# Side-chain swaps in a minibinder against PilZ

The target was the pilus assembly protein PilZ from an unclassified Methylobacterium.

Target sequence: MRHPHAKPHHHTVVVPALCWGRDRSEFYAVTDIVSPDGIHFRSATTPLVDEELTCNIRHIGAVETRVVSIGDHAFVVRLLAKQQAVASVARELRLLSEQQEATAPVRVHPRVTPLETDVTVELADGRIVPARLLNVSASGVAFTLDVQIAIGAPITIGRTAARVARHFEHGIGAVFDRAFAPQAIDQHITL

Starting binder: MRRFFELFRRLNPRHRRFVIFFVKVLLEKFGGDDDDDDDDDEDEENFLRMIESYLFDMIDFLRSR

In silico complex, binder last:
């Protein structure tokens, strides 16, 4: 999904890396996205914004970077290199992304956008918050929520029990505790 | 996967923790579409083969350091 002022397409790529800087011990990280913003990493170690890191990325090699943002077990770097070198690294990462996507399982269950997208979500602590459905399949749902919830947390979406499976750039994905019959999934679905 | 577990057990604790972290990210990004758990056996075998391939590549990465 894309809109006119949004960042360009993100490419999922999952490879290990070893990172180090001048004033810290080396630490491990994993790529998860390459985008025009830079290389997005996941790590148990969170560096500092503006910190310079050398990141030795599997299949790419060592690249010099600067941290531009941080998040929960996550950080984004930009390469400190000439434009042609940056483009080359990005191209190599996109090729790896294409290889990984080609071997990933193909989704069998179609996703639909429900006609009624307004729904309530009951959180594990009992709070009830409004949410907006993005799509629904037999086994899962994607929705937006203004509240942070942990991966693995039990929730109730409408009347349907689920567990948070993932966060993505524009929402949250959850897996139903009990899947719907595939025939029940159409634009008239209510949770 | 049995051969992978034999190699995994020999890793030091720091490397074992990173392998576990790596698997979590793999599953989140590729297995996070687990709403396809009704897929046929061939798709499941391909996914497990993919996971195994990345795990051996990870072991090679850890050993090269």
């Amino acid at each position: 999904m894309r809109h006119p002022h949004a960042k360009p397409h993100h490419h999922t790529v999952v490879v290990p890396a070893l990172c180090w800087g001048r004033d810290r011990s080396e630490f491990y990280a994993v790529t998860d996205i390459v985008s025009p913003d830079g290389i997005h990493f996941r790590s148990a170690t969170t560096p500092l914004v503006d910190e310079e890191l050398t990141c030795n990325i599997r299949h790419i090699g060592a690249v010099e970077t600067r941290v531009v943002s941080i998040g929960d077990h996550a950080f984004v770097v930009r390469l400190l290199a000439k434009q042609q070198a940056v483009a080359s690294v990005a191209r190599e990462l996109r090729l790896l992304s294409e290889q990984q996507e080609a071997t990933a399982p193909v989704r069998v269950h179609p996703r639909v956008t429900p006609l009624e997208t307004d729904v309530t979500v009951e959180l594990a602590d009992g709070r009830i918050v409004p949410a907006r459905l993005l799509n629904v399949s037999a086994s899962g749902v994607a929705f937006t929520l203004d509240v942070q919830i942990a991966i693995g947390a039990p929730i109730t979406i409408g009347r349907t029990a689920a567990r948070v499976a993932r966060h993505f750039e524009h929402g949250i994905g959850a897996v139903f505790d009990r899947a719907f019959a595939p025939q029940a999934i159409d634009q008239h679905i209510t949770l | 996967m049995r051969r992978f577990f034999e190699l995994f057990r020999r890793l030091n604790p720091r490397h074992r923790r990173f392998v576990i972290f790596f698997v979590k990210v793999l599953l989140e990004k590729f297995g996070g579409d687990d709403d396809d758990d009704d897929d046929d056996d061939e798709d499941e075998e391909n996914f497990l083969r993919m996971i195994e391939s990345y795990l051996f590549d990870m072991i090679d990465f850890l050993r090269s350091r």

All structures and binding outcomes here were predicted by computer, and none was measured.

Mutant 1. E28->P/D36->Q/F61->Y made predicted binding much weaker than for the starting binder, which remained the template. Position 28, in the binder's second helix, lost its salt bridge to target R42, and proline may also have strained the helix. New hydrogen bonds from loop residue Q36 to target R111 and N135, and from Y61 to the target's L18 backbone, did not compensate.

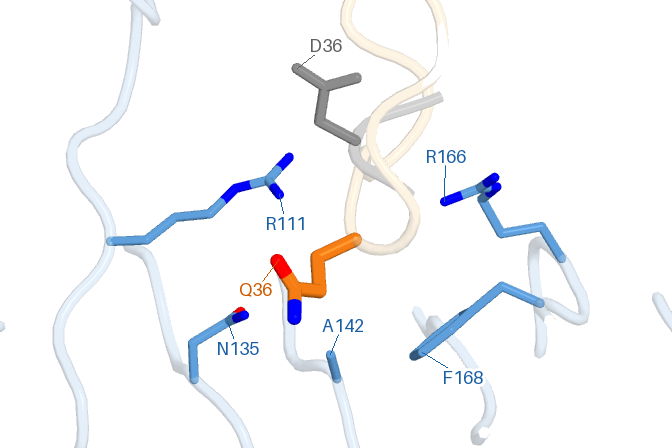
D36->Q near target R111, N135 and A142, with the old side chain gray, the new one orange and target residues blue. Only one of the repeated predictions is pictured each time, with dashes for its possible hydrogen bonds; the text follows the consensus of the predictions, so the two can differ.

Mutant 2. F21->T/D36->H was inferior by the score. In the second helix, F21 had rested against target V30, R42 and S43, whereas the small threonine only grazed V30. H36 hydrogen-bonded to target N135 and reached A142 and F168, but the binder shifted position. Losing the ring's coverage plausibly outweighed the loop's gains.

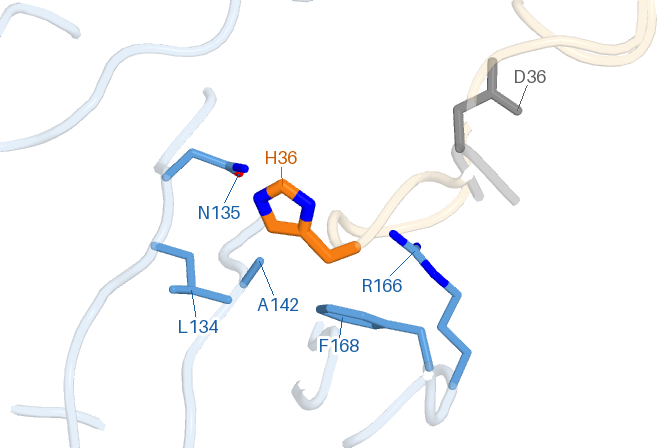
D36->H beside target N135, A142 and F168.

Mutant 3. F30->Y/D35->G/M58->A was predicted to be neutral, so the template stayed. Y30 kept phenylalanine's contacts with target T12, V14, Q100 and A104 and added a hydrogen bond to Q100. G35 gave up a salt bridge to target R111, and A58 hardly reached target P16. These changes may have been minor, or may have cancelled out.

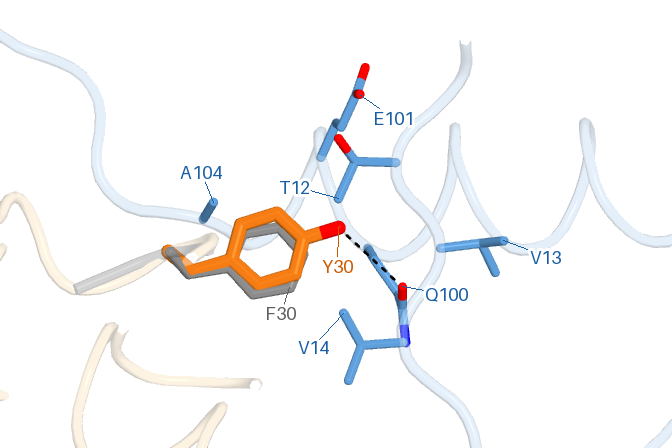
F30->Y among target T12, V14, Q100 and A104.

Mutant 4. F30->I/L62->R was far less likely to bind, by the model. It could not be placed reliably on the target, so its contacts offered no explanation. The swaps had removed a ring lying across target T12, V14, Q100 and A104 and put a charge where leucine met target Y28. Either could have been costly.

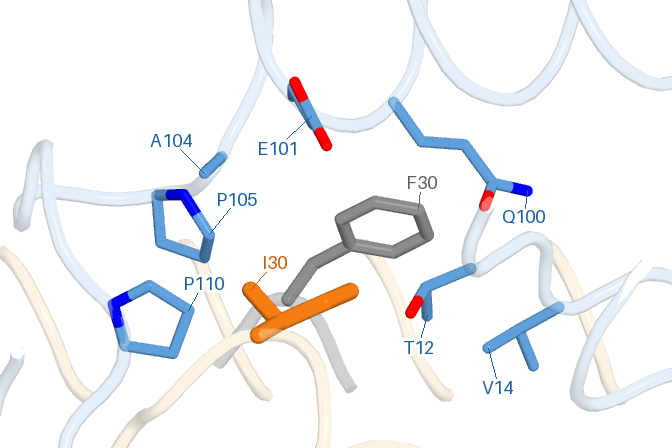
F30->I with target T12, V14, Q100 and A104.

Mutant 5. D43->S/N46->I left predicted binding about the same and was not kept. Both positions, in the binder's third helix, stayed at the fringe of the interface. Position 43 went from brushing target V106 and V108 to brushing P105, and position 46 still only skimmed T103.

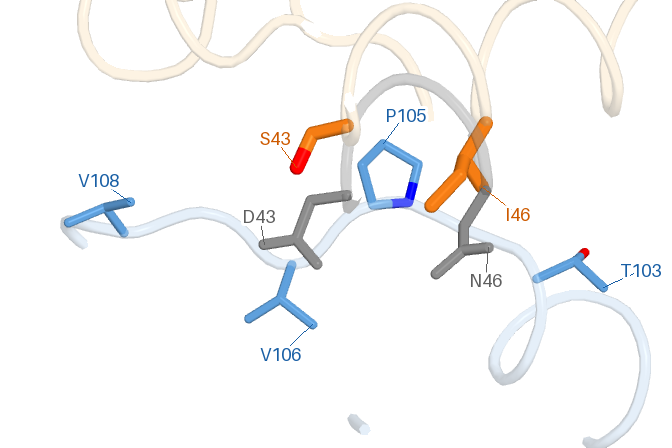
D43->S/N46->I near target T103, P105, V106 and V108.

Mutant 6. F22->N/G32->S/Y54->F was predicted to be strongly deleterious. Binder F22 had covered a hydrophobic patch of target V14, V15, P16 and V30, while the small, polar asparagine retained only V30. That seemed the likeliest cause, although S32 also picked up target P105 and position 54 traded target Q100 for V14.

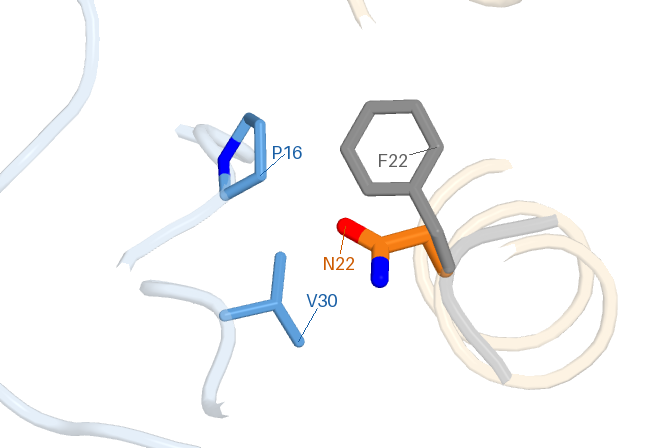
F22->N next to target P16 and V30.

Mutant 7. With F18->Y/M58->Q, predicted binding was much weaker, and no trustworthy arrangement of the complex emerged. In the template, F18 lay against target P16, Y28, A29 and V30, and M58 also touched P16. Both swaps brought polar groups to a greasy surface, where they may have been hard to bury.

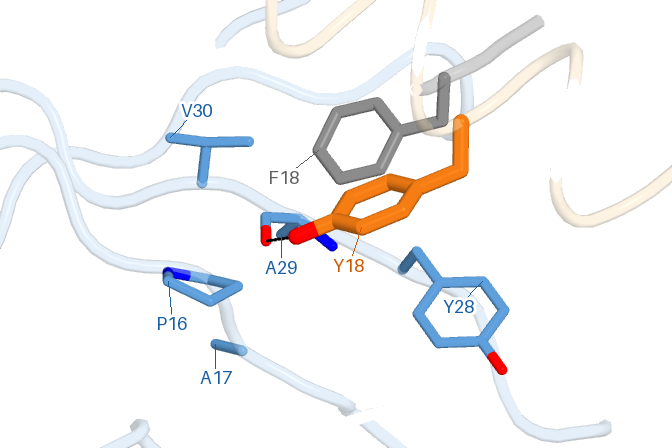
F18->Y with target P16, Y28, A29 and V30.

Mutant 8. F18->L/D37->A/D39->N was far inferior by the score. Of the target residues under F18, leucine held only Y28, and the binder moved. In the loop, previously idle position 37 settled against target R111, N135, G140 and V141, while N39 made little contact. The result suggested that extra loop contacts could not replace the ring at 18.

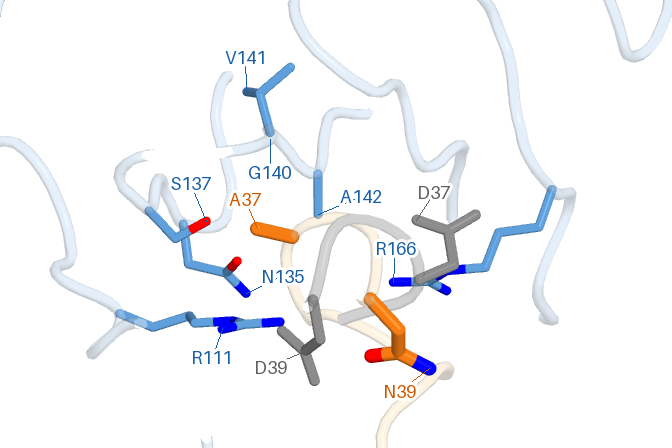
D37->A/D39->N near target R111, N135, G140, V141 and R166.

Mutant 9. F21->N/D36->Q was less likely to bind, by the model. N21 abandoned target V30, R42 and S43 and merely grazed A44, while Q36 gained a backbone hydrogen bond to target R166. As with threonine, a small polar residue at 21 left the surface uncovered, which probably hurt.

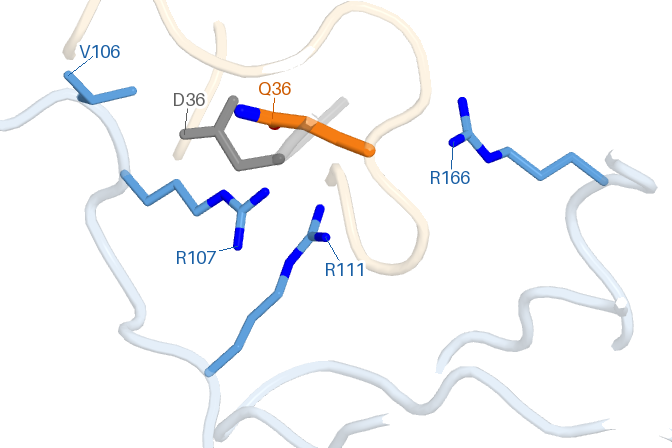
D36->Q near target R107, R111 and R166.

Mutant 10. F21->Y/L62->V gave weaker predicted binding. The new residues' contacts did not explain it: Y21 kept the ring's partners and hydrogen-bonded to the target's S43 backbone, and V62 still met target Y28. Elsewhere, binder K29 lost its packing against target D32, and binder F61 lost target L18, hinting at a poorer fit.

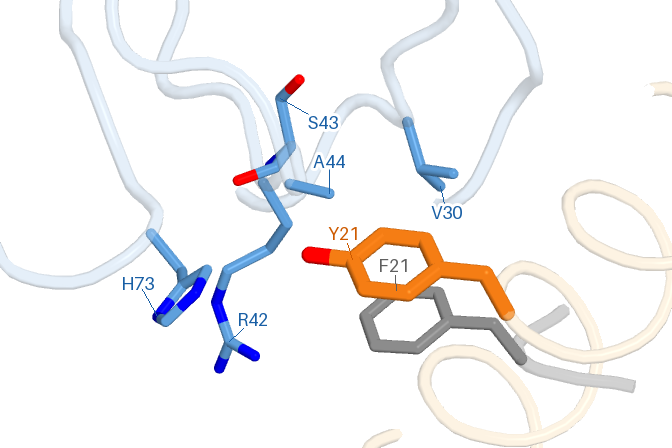
F21->Y against target V30, R42 and S43.

Mutant 11. F18->L/E28->R/F61->T was predicted to be highly deleterious, with no dependable placement on the target. It removed both rings that flanked target P16 and Y28, and replaced the acidic partner of target R42 with a like charge. Any of these could have contributed.

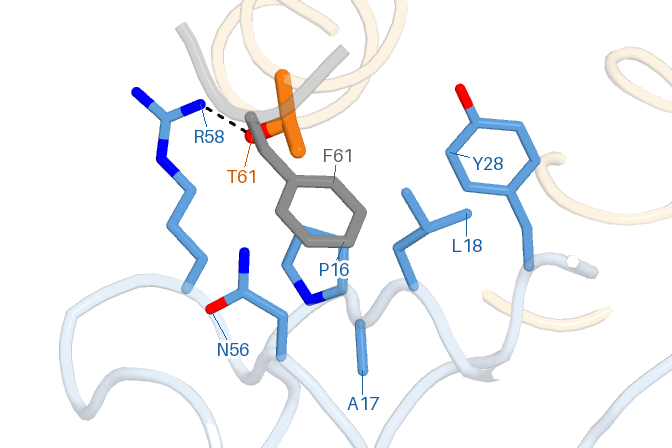
F61->T with target P16, A17, L18, Y28 and R58.

Mutant 12. D37->G/D43->E/Y54->R was superior by the score and became the template. G37 made a backbone hydrogen bond to target R166, the longer E43 reached target R107, and R54 kept tyrosine's contact with target Q100. The binder shifted, and its D36 and D39 formed salt bridges with target R107 and R111, respectively. Glycine's flexibility may have helped the acidic loop meet these arginines, though no swap was tested alone.

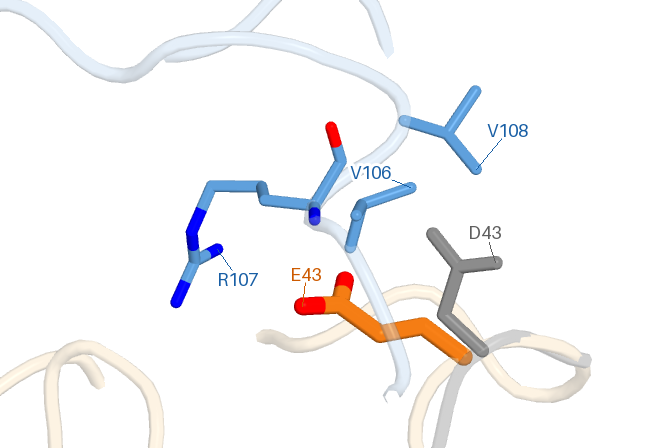
D43->E beside target V106, R107 and V108.

Mutant 13. D36->Y/D39->N/D60->W weakened predicted binding relative to the new template. Y36 made extensive contacts, including hydrogen bonds to target R111, N135 and S137, and W60 leaned on target R58. However, the salt bridges from 36 and 39 and the G37 hydrogen bond disappeared. Binder D34 took over pairing with target R107 and R111, so the contacts did not clearly account for the drop.

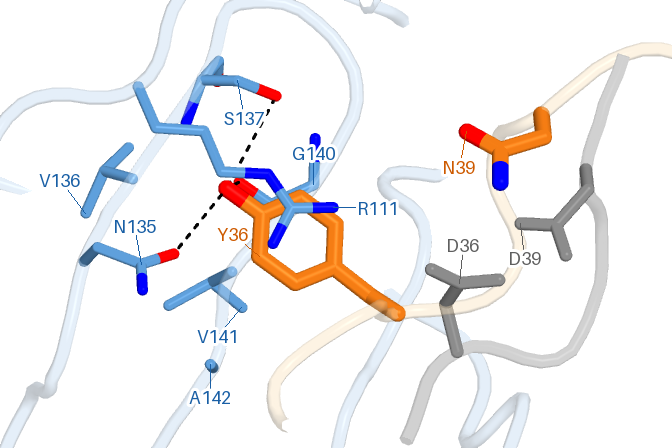
D36->Y/D39->N near target R111, N135, S137 and V141.

Mutant 14. V25->Y/K29->W/F61->W was much less likely to bind, by the model. W29 lost lysine's salt bridge to target D32 and its contact with V14. Y25 extended to target D32, and W61 kept its partners. Binder F18 and F21 both lost target V30, and F22 lost V15, suggesting that the added bulk had displaced the second helix's rings.

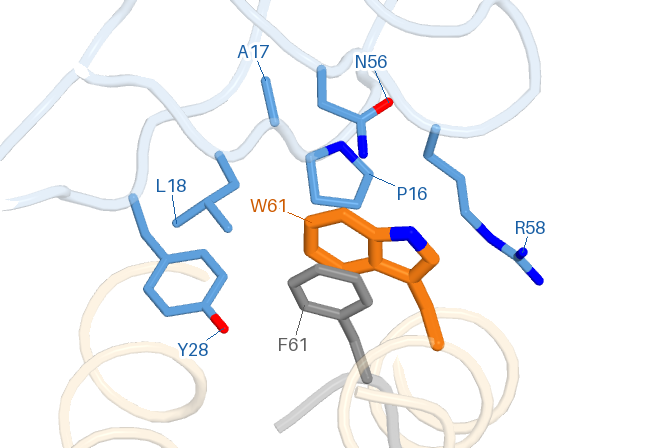
F61->W against target P16, L18, Y28 and R58.

Mutant 15. F30->Y/D39->W/D40->T scored level with the template and was set aside. Y30 kept target A104 but lost V14, W39 gave up the salt bridge to target R111, and T40 loosened the contact with target V108. Tyrosine again appeared tolerable at 30, and these loop aspartates seemed dispensable.

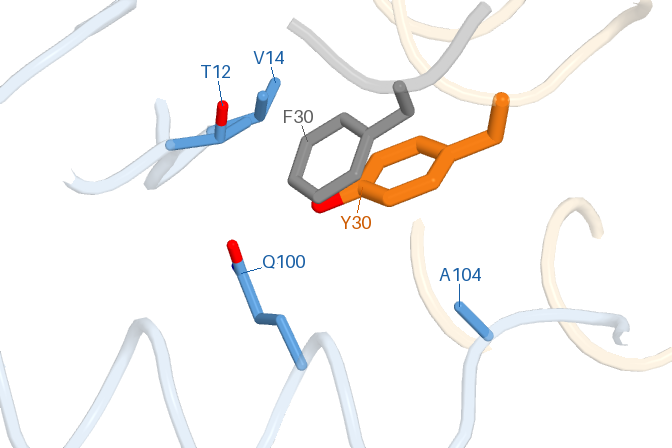
F30->Y near target T12, V14, Q100 and A104.

Mutant 16. E43->Y/R65->Q was predicted to be beneficial and was carried forward. Where glutamate had met only target R107, tyrosine lay along P105, V106 and R107 and hydrogen-bonded to target R2. Terminal Q65 kept target L18 but lost arginine's links to E26 and Y28. Binder E44 gained a salt bridge to target R107 as the loop's contacts rearranged. The broad ring at 43 was a plausible source of the gain, but it was not tested separately.

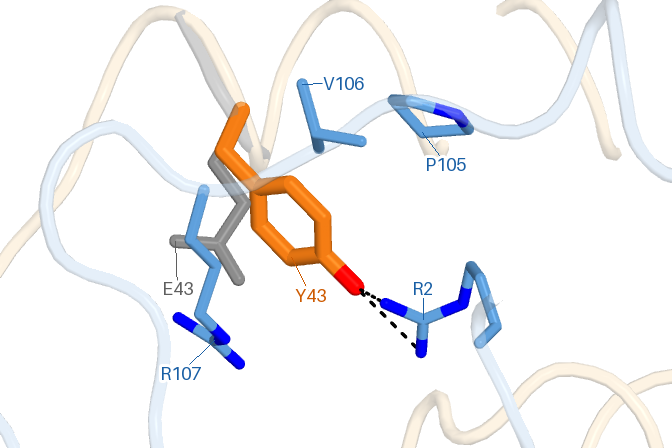
E43->Y with target R2, P105, V106 and R107.

Mutant 16 was the best design overall, with a confidently modelled interface and stronger predicted binding than the start. Its net swaps were D37->G/D43->Y/Y54->R/R65->Q.

Final binder: MRRFFELFRRLNPRHRRFVIFFVKVLLEKFGGDDDDGDDDDEYEENFLRMIESRLFDMIDFLRSQ

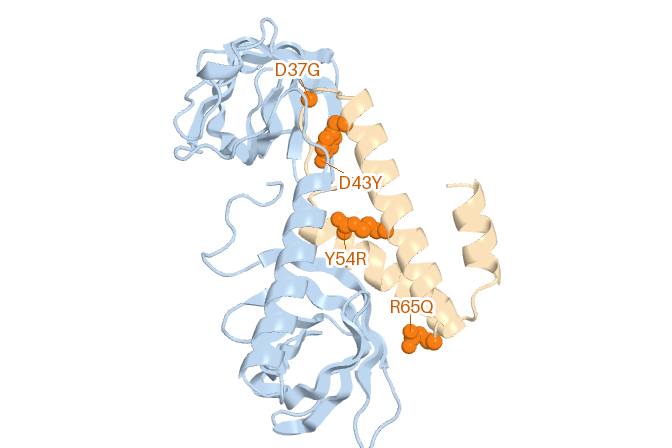
The final complex, with the target pale blue, the binder pale orange and the side chains that differ from the start as orange spheres.

The predictions favored a binder that covered the target's strand surface around V14, P16, Y28 and V30 with phenylalanines at 18, 21, 22 and 61. Every mutant that altered one of these scored lower, although each carried other swaps too. Binder position 30 appeared to suit either phenylalanine or tyrosine, while compact V25 fitted among the rings. Charged partners bordered this core: binder R14, E28, K29 and D57 paired with target E26, R42, D32 and R58, respectively.

Beyond the core, the model favored an acidic loop, with glycine at 37, facing target R111 and R166, and a tyrosine at 43 along target P105 to R107. The changes it argued against were small or polar replacements for the core rings, extra bulk at 25 and 29, and proline or a positive charge at 28. New loop contacts never made up for a disturbed core in these predictions.